# Fitting a nanobody to a bacterial amino acid-binding protein

Our target was an amino acid-binding protein from Bacillota.

Target sequence: MMKQLSVFAENKKGAINDITKELADANINLYALLTNDSSAFAIVRMIVSDTEKAQEILKKQYLTHLDSVLAVRVSNEVGSLNRLLEDVKECNINIDYLYTTFGWDTPQPIMLIHCEEEEELEISLKNKGYDLM

Starting nanobody, numbered sequentially along the chain: QVQLVESGGGLVQAGGSLRLSCAASGFTGRILLMHWYRQAPGKEREWVAAILAIDDSKHYADSVKGRFTISRDNAKNTVYLQMNSLKPEDTAVYYCNVLEELRRGRLRDYWGQGTQVTVSA

Here is the predicted structure of the unmutated complex.
């Protein structure tokens, strides 16, 4: 399980730039990012090098929330993602959302998965031999 | 059908108090964030306060900090704005906005019709 920081911002020009600038000024690396938008708001979901410091800085201007996400290293081979998703399907678990990044210490793809049954999915994927972070 | 019903507005003397309510109904997803906005005549709509539904964390515009308190009743899907030490410059139509999270991380927001607050000198 990894920590994910969610930041709630008005959906205005430059909102993501402002958030990433705050992190850069604080010497915090951004490893992965996903945005979800409505007409008035955006949620910026991030994996960062120092989650608690990032939240402390950003909560001065934004509502923030910490979540956990499942992080799975997959091989960088054709079909690796499809095999992971077939294994998740066999667990009868509905994925809320997923996004990808590359490992900051290795070039392997990392799949970031959010669902209500994250602990159950983690156990199932470990039993299937997946490399979980 | 999603409905937001604001109430509690009115006329009050400077230094007085009002409590606004916004009752939300008809959502199929999860309510994430509830806001109050206001719009004075001839001005753009401005954000006033927000509350995050998952942990009740709150954020306020500088112009209202220490005077206004946002709160919610989870059982009723209702957000409140307690307005104390009211000033004539608080005169505006107050709107609630609710941010709904749907499946697959999709978001929608909704606006109420507004309730008038008038603060006399």
């Amino acid at each position: 399980m990894m920590k994910q920081l969610s930041v709630f911002a008005e959906n205005k020009k430059g909102a993501i730039n402002d958030i990433t600038k705050e992190l850069a000024d604080a010497n915090i690396n951004l490893y992965a990012l996903l945005t979800n938008d409505s007409s008035a708001f955006a949620i910026v979901r991030m994996i960062v090098s120092d989650t608690e410091k990032a939240q402390e800085i950003l909560k001065k201007q934004y509502l923030t929330h910490l979540d956990s996400v499942l992080a799975v290293r997959v091989s960088n081979e054709v079909g690796s993602l499809n095999r992971l998703l077939e294994d998740v399907k066999e667990c009868n678990i509905n994925i809320d959302y997923l996004y990808t990044t590359f490992g900051w210490d290795t070039p392997q793809p990392i799949m970031l998965i959010h669902c209500e049954e994250e602990e159950e999915l983690e156990i199932s994927l470990k039993n299937k031999g997946y490399d979980l972070m | 059908q999603v409905q937001l019903v604001e109430s509690g507005g009115g006329l009050v003397q400077a230094g007085g108090s009002l409590r606004l309510s916004c009752a939300a109904s008809g959502f199929t997803g999860r309510i994430l964030l509830m806001h109050w906005y206001r719009q004075a005549p001839g001005k753009e709509r401005e954000w006033v306060a927000a509350i995050l539904a998952i942990d009740d964390s709150k954020h306020y515009a500088d112009s209202v900090k220490g005077r206004f308190t946002i709160s919610r009743d989870n059982a009723k899907n209702t957000v409140y704005l307690q307005m104390n030490s009211l000033k004539p410059e608080d005169t505006a139509v107050y709107y609630c906005n609710v941010l709904e999270e749907l499946r697959r991380g999709r978001l929608r927001d909704y606006w109420g019709q507004g309730t008038q607050v008038t603060v006399s000198a």

Every structure and binding outcome here was predicted by computer, and none was measured.

## 1. Positions 104 and 109

We began in the nanobody's CDR3, with R to K at position 104 and D to Y at position 109. Predicted affinity fell. D109 had hydrogen-bonded to the target's S38, S39 and A40, whereas tyrosine merely rested against A40. The binder's K104 and R103 gained a backbone hydrogen bond and a salt bridge, respectively, with target D96, but these apparently could not replace a carboxylate nestled among hydrogen-bond donors.

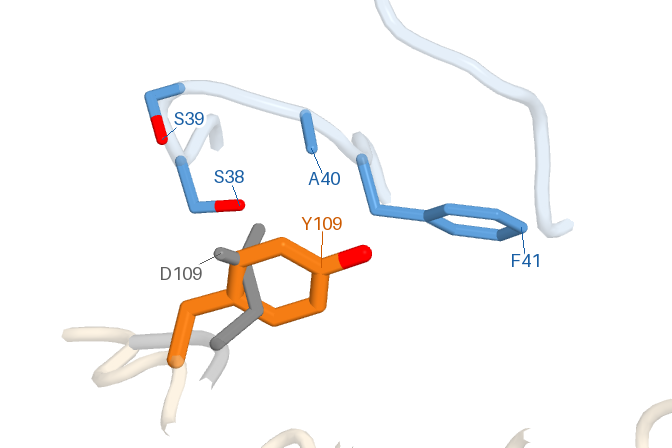
D to Y at position 109 beside target S38 to F41, with the old side chain gray, the new one orange and target residues blue. These views use one predicted model apiece and draw its polar contacts as dashes; the text follows the consensus of the predictions, so the two can differ.

## 2. Positions 108 and 109

With R to Y at position 108 and D to H at position 109, the mutant scored far below the starting design. R108 had only grazed target S38, while D109 had bonded to the loop around it. The model could no longer place the binder reliably, and I suspected the lost aspartate more than the lost arginine.

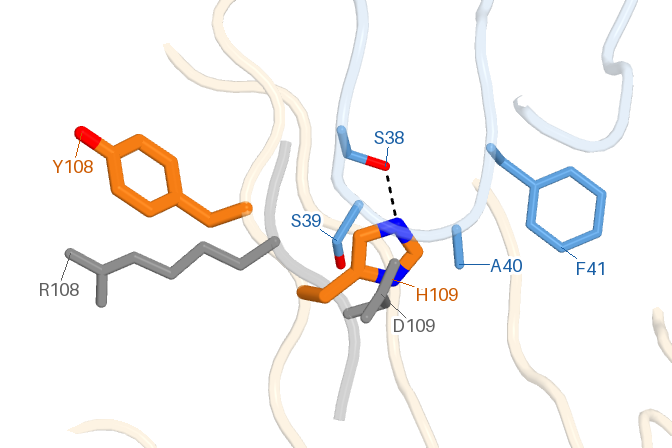
D to H at position 109 and R to Y at position 108, near target S38 to F41.

## 3. Positions 52 and 105

Next came L to W at position 52 and G to R at position 105, a pair strongly disfavored by the calculation. L52, in CDR2, had lain against target F8 and H65, and the backbone of G105 had bonded to target N36. No dependable complex emerged. Both replacements added considerable bulk, so either might have crowded the interface.

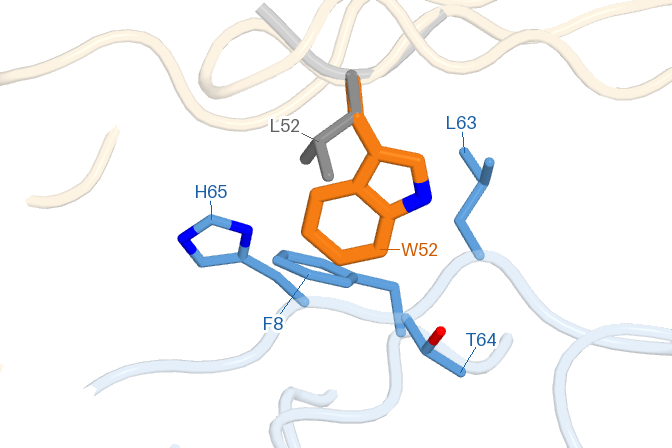
L to W at position 52, laid onto the earlier pose, among target F8, L63, T64 and H65.

## 4. Positions 35 and 105

H to M at position 35 and G to A at position 105 raised predicted affinity, giving us a new best design so far. In CDR1, methionine kept histidine's contact with target F41, and a flexible, nonpolar side chain may have suited that ring better. A105 gave up the backbone bond to target N36 but leaned on target Y97. Either change could have supplied the gain.

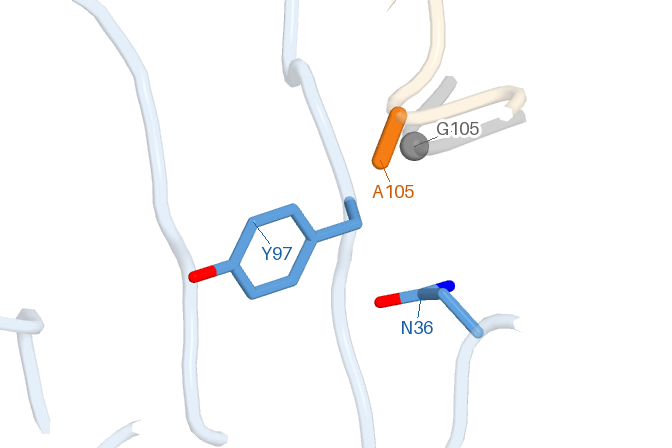
G to A at position 105, with target N36 and Y97.

## 5. Positions 29, 54, 103 and 104

This mutant combined G to Y at position 29, I to V at position 54, R to P at position 103 and R to G at position 104. It scored above the best design so far, and all four changes were carried forward.

Position 29 had no lasting target contact before or after, and V54 stayed against target H65. In CDR3, R104 had bonded to the backbone of target I95. Now G104 paired backbone to backbone with target D96, which P103 also brushed. The binder's A105 recovered its bond to target N36, and its Y37 and L52 picked up target A40 and H65, although its L33 let go of target F8. Proline followed by glycine often favors a turn, which may have helped seat the loop, but no change was tested alone.

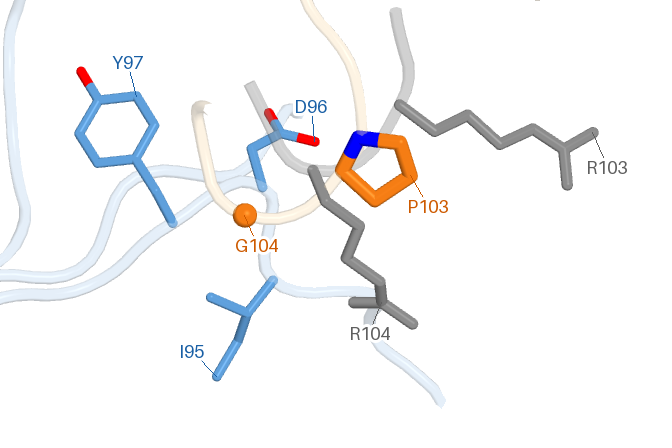
R to G at position 104 and R to P at position 103, beside target I95, D96 and Y97.

## 6. Positions 107 and 109

L to R at position 107, with D to F at position 109, made the nanobody far less likely to bind, by the model. L107 had nestled against target N36, D37 and I43, near D109's hydrogen bonds to the serine loop. The mutant's placement was uncertain. Putting a charge at a packing site and removing the carboxylate were both plausible causes.

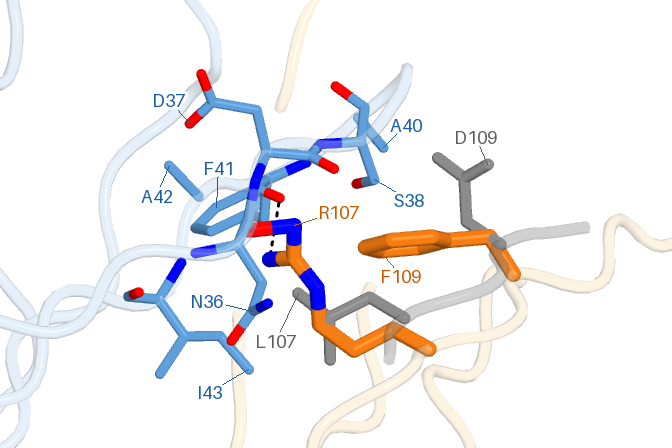
L to R at position 107 and D to F at position 109, near target N36, D37, S38, A40 and I43.

## 7. Positions 32, 50, 52 and 57

Here we had L to A at position 32, A to I at position 50, L to A at position 52 and S to D at position 57. Predicted affinity fell sharply. I50 and D57 settled against target L63, with I50 also reaching F41, while A32 lost only glancing contacts. But A52 no longer reached target F8 or H65, the binder's V54 lost H65 too, and its L33 shifted from target F41 to F8. Extra packing at L63 seemed a poor trade for CDR2's hold on two rings.

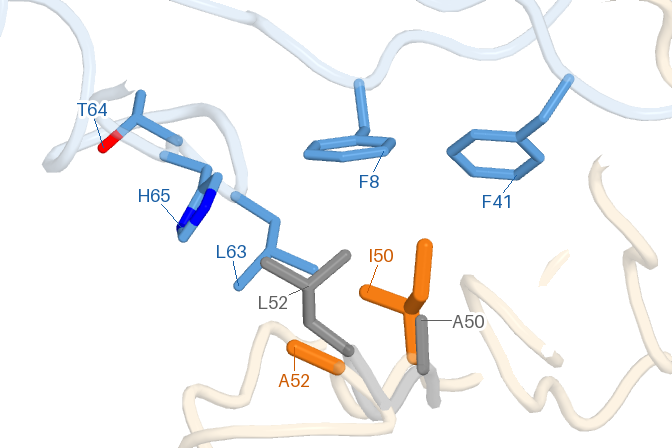
L to A at position 52 and A to I at position 50, with target F8, F41, L63 and H65.

## 8. Positions 33, 50, 55 and 107

A mutant with L to V at position 33, A to G at position 50, D to S at position 55 and L to R at position 107 was expected to be a much weaker binder. It yielded no trustworthy complex. A50 and D55 had hardly met the target, whereas L33 had pressed on target F41, and L107 on target N36, D37 and I43. That made the two leucines the likelier losses, although arginine at 107 again came with other changes.

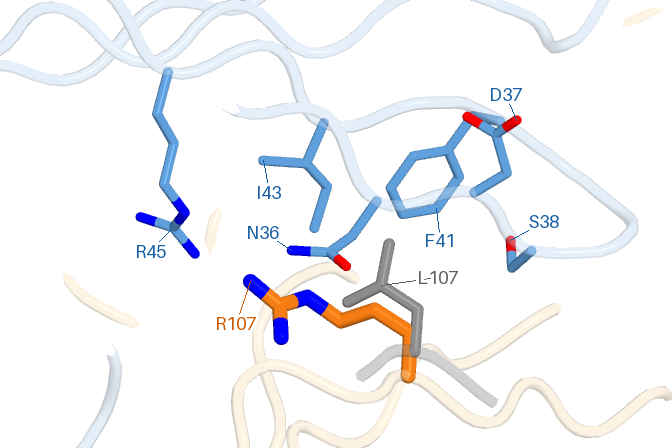
L to R at position 107, among target N36, D37, S38, F41, I43 and R45.

## 9. Positions 53 and 105

A to V at position 53 and A to G at position 105 left predicted affinity about level, and neither was kept. Position 53 remained out of steady contact. G105 lost target Y97, kept the bond to N36 and added a backbone bond with D96, perhaps an even exchange. This hinted that alanine was dispensable here, at least in the remodelled loop.

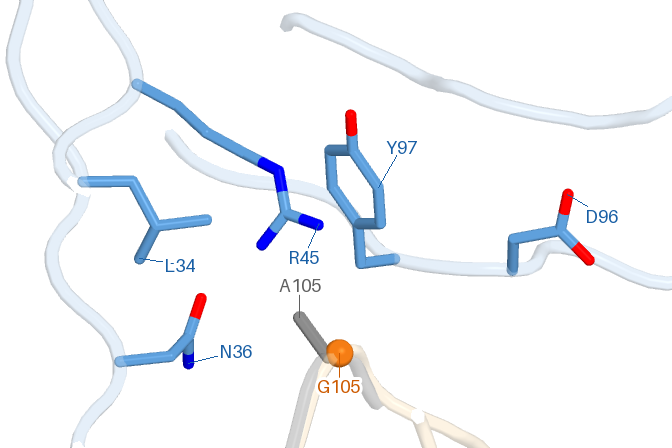
A to G at position 105, with target L34, N36, R45, D96 and Y97.

## 10. Positions 33 and 109

What about L to Y at position 33 with D to S at position 109? The calculation disfavored it heavily and found no convincing way to dock it. Tyrosine may have been too large for leucine's place against target F41. Serine, though polar, lacked the charge and reach that aspartate had offered target S38, S39 and A40.

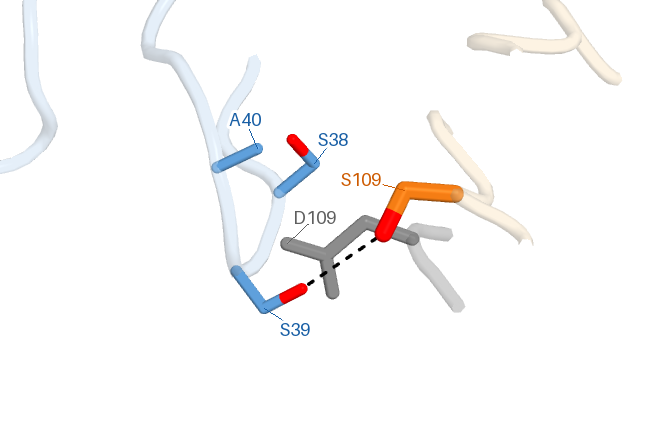
D to S at position 109, beside target S38, S39 and A40.

## 11. Positions 51 and 97

With I to L at position 51 and N to T at position 97, the mutant scored about the same as the best design so far and was set aside. L51, in CDR2, just reached target L63, while T97, in CDR3, lost a faint contact with target A40. Some packing shifted elsewhere, mostly around A40, but both positions appeared peripheral.

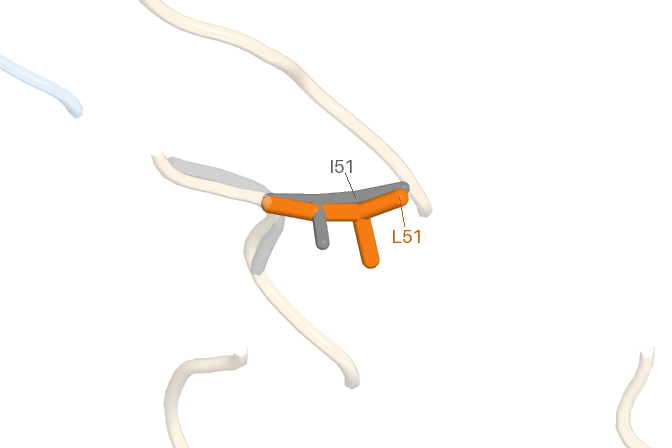
I to L at position 51, with no target residue close enough to draw.

## 12. Positions 32 and 58

After L to V at position 32 and K to T at position 58, predicted affinity rose, and this became the best design so far. In CDR1, L32 had skimmed target I43 and R45, and valine skimmed only I43. Position 58, in CDR2, brushed target L63 either way. The binder's L107 gained packing against target S38, but the contacts did little to explain the improvement.

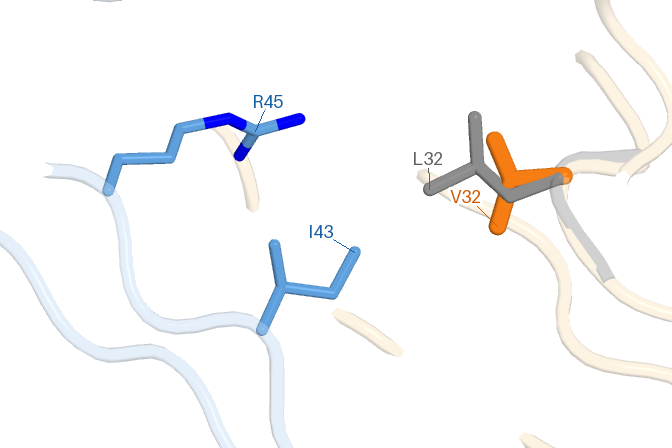
L to V at position 32, near target I43 and R45.

## 13. Positions 104 and 107

G to D at position 104 and L to A at position 107 gave what was expected to be a weaker binder. D104 preserved the backbone bond with target D96, though it brought two acidic residues together. Leucine had spanned target N36, D37, S38 and I43, and alanine reached only N36. That lost packing probably contributed, despite a new contact between the binder's V32 and target F8.

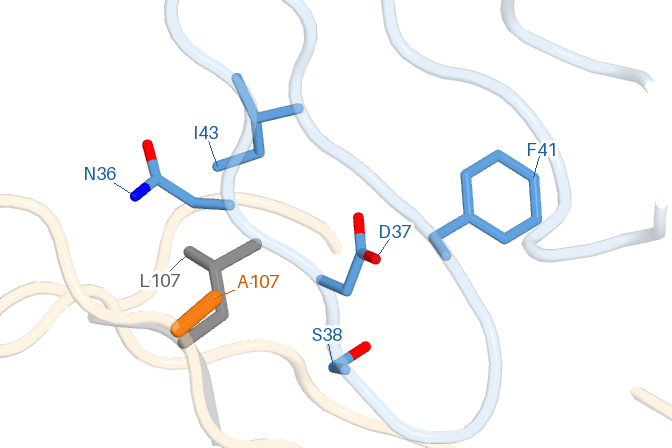
L to A at position 107, with target N36, D37, S38, F41 and I43.

## 14. Positions 33, 52, 54 and 103

Then came L to I at position 33, L to K at position 52, V to T at position 54 and P to R at position 103. Together they scored far below the best design so far.

I33 left target F41 for F8 and L63, and R103 made no lasting contact. K52 exchanged packing against target F8 and H65 for hydrogen bonds to H65 and the T64 backbone, while T54 scarcely reached H65. The nanobody's framework residues Y37 and W47 also lost target A40 and F41. My reading was that the new polar bonds did not repay the lost nonpolar contact.

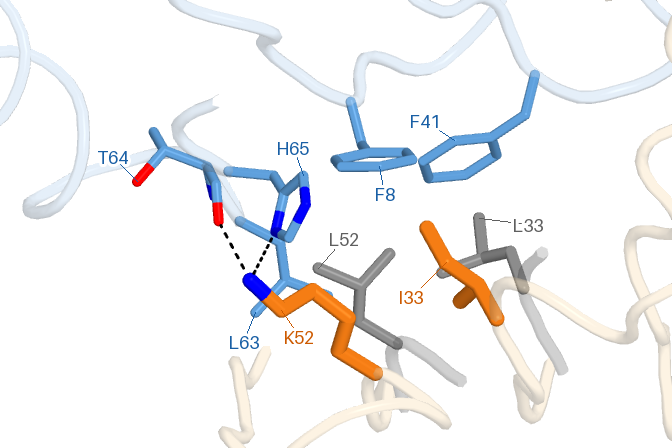
L to K at position 52 and L to I at position 33, among target F8, F41, L63, T64 and H65.

## 15. Positions 52 and 99

L to F at position 52 and L to D at position 99 made binding much less likely, by the model, and left the complex poorly defined. L99, in CDR3, had rested on target I43, where burying a charge would probably be costly. Phenylalanine may also have fitted less well than leucine against target F8 and H65.

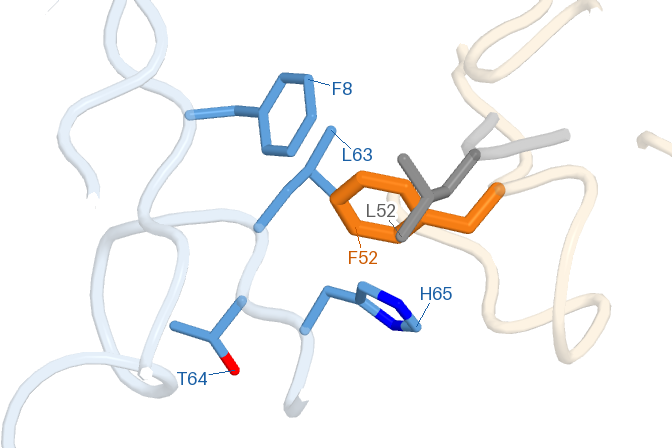
L to F at position 52, with target F8, L63, T64 and H65.

## What the predictions favored

The best design overall was mutant 12, which included the changes from mutants 4 and 5 and scored far above the start.

Final sequence: QVQLVESGGGLVQAGGSLRLSCAASGFTYRIVLMMWYRQAPGKEREWVAAILAVDDSTHYADSVKGRFTISRDNAKNTVYLQMNSLKPEDTAVYYCNVLEELPGARLRDYWGQGTQVTVSA

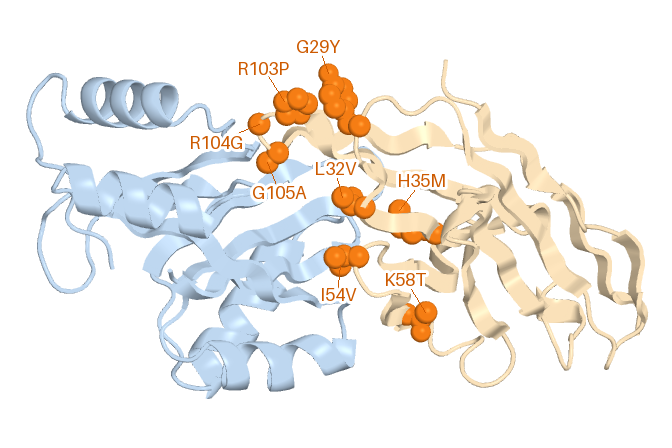
The final complex, with the target pale blue, the binder pale orange and side chains that differ from the start as orange spheres.

So what did this target want? Changes always came in groups, so preferences at single positions remained inferences. The predictions favored medium-sized nonpolar side chains over the target's rings and nonpolar strand residues: binder L33 and M35 on F41, L52 on F8 and H65, V54 on H65, and L99 and L107 on I43. Framework Y37, W47 and W111 added packing around target A40 and F41.

They also favored aspartate at binder position 109, bonding to the target's S38 to A40 loop, and small residues at 104 and 105, whose backbones met target D96 and N36. The binder's E101 formed a salt bridge with target R45, and its H59 bonded to the backbone of target Q61, though neither was varied.

As for what to avoid, every mutant that replaced the binder's L33, L52, L99, L107 or D109 lost predicted affinity. The calculation favored leaving those leucines and that aspartate in place and adjusting the residues around them.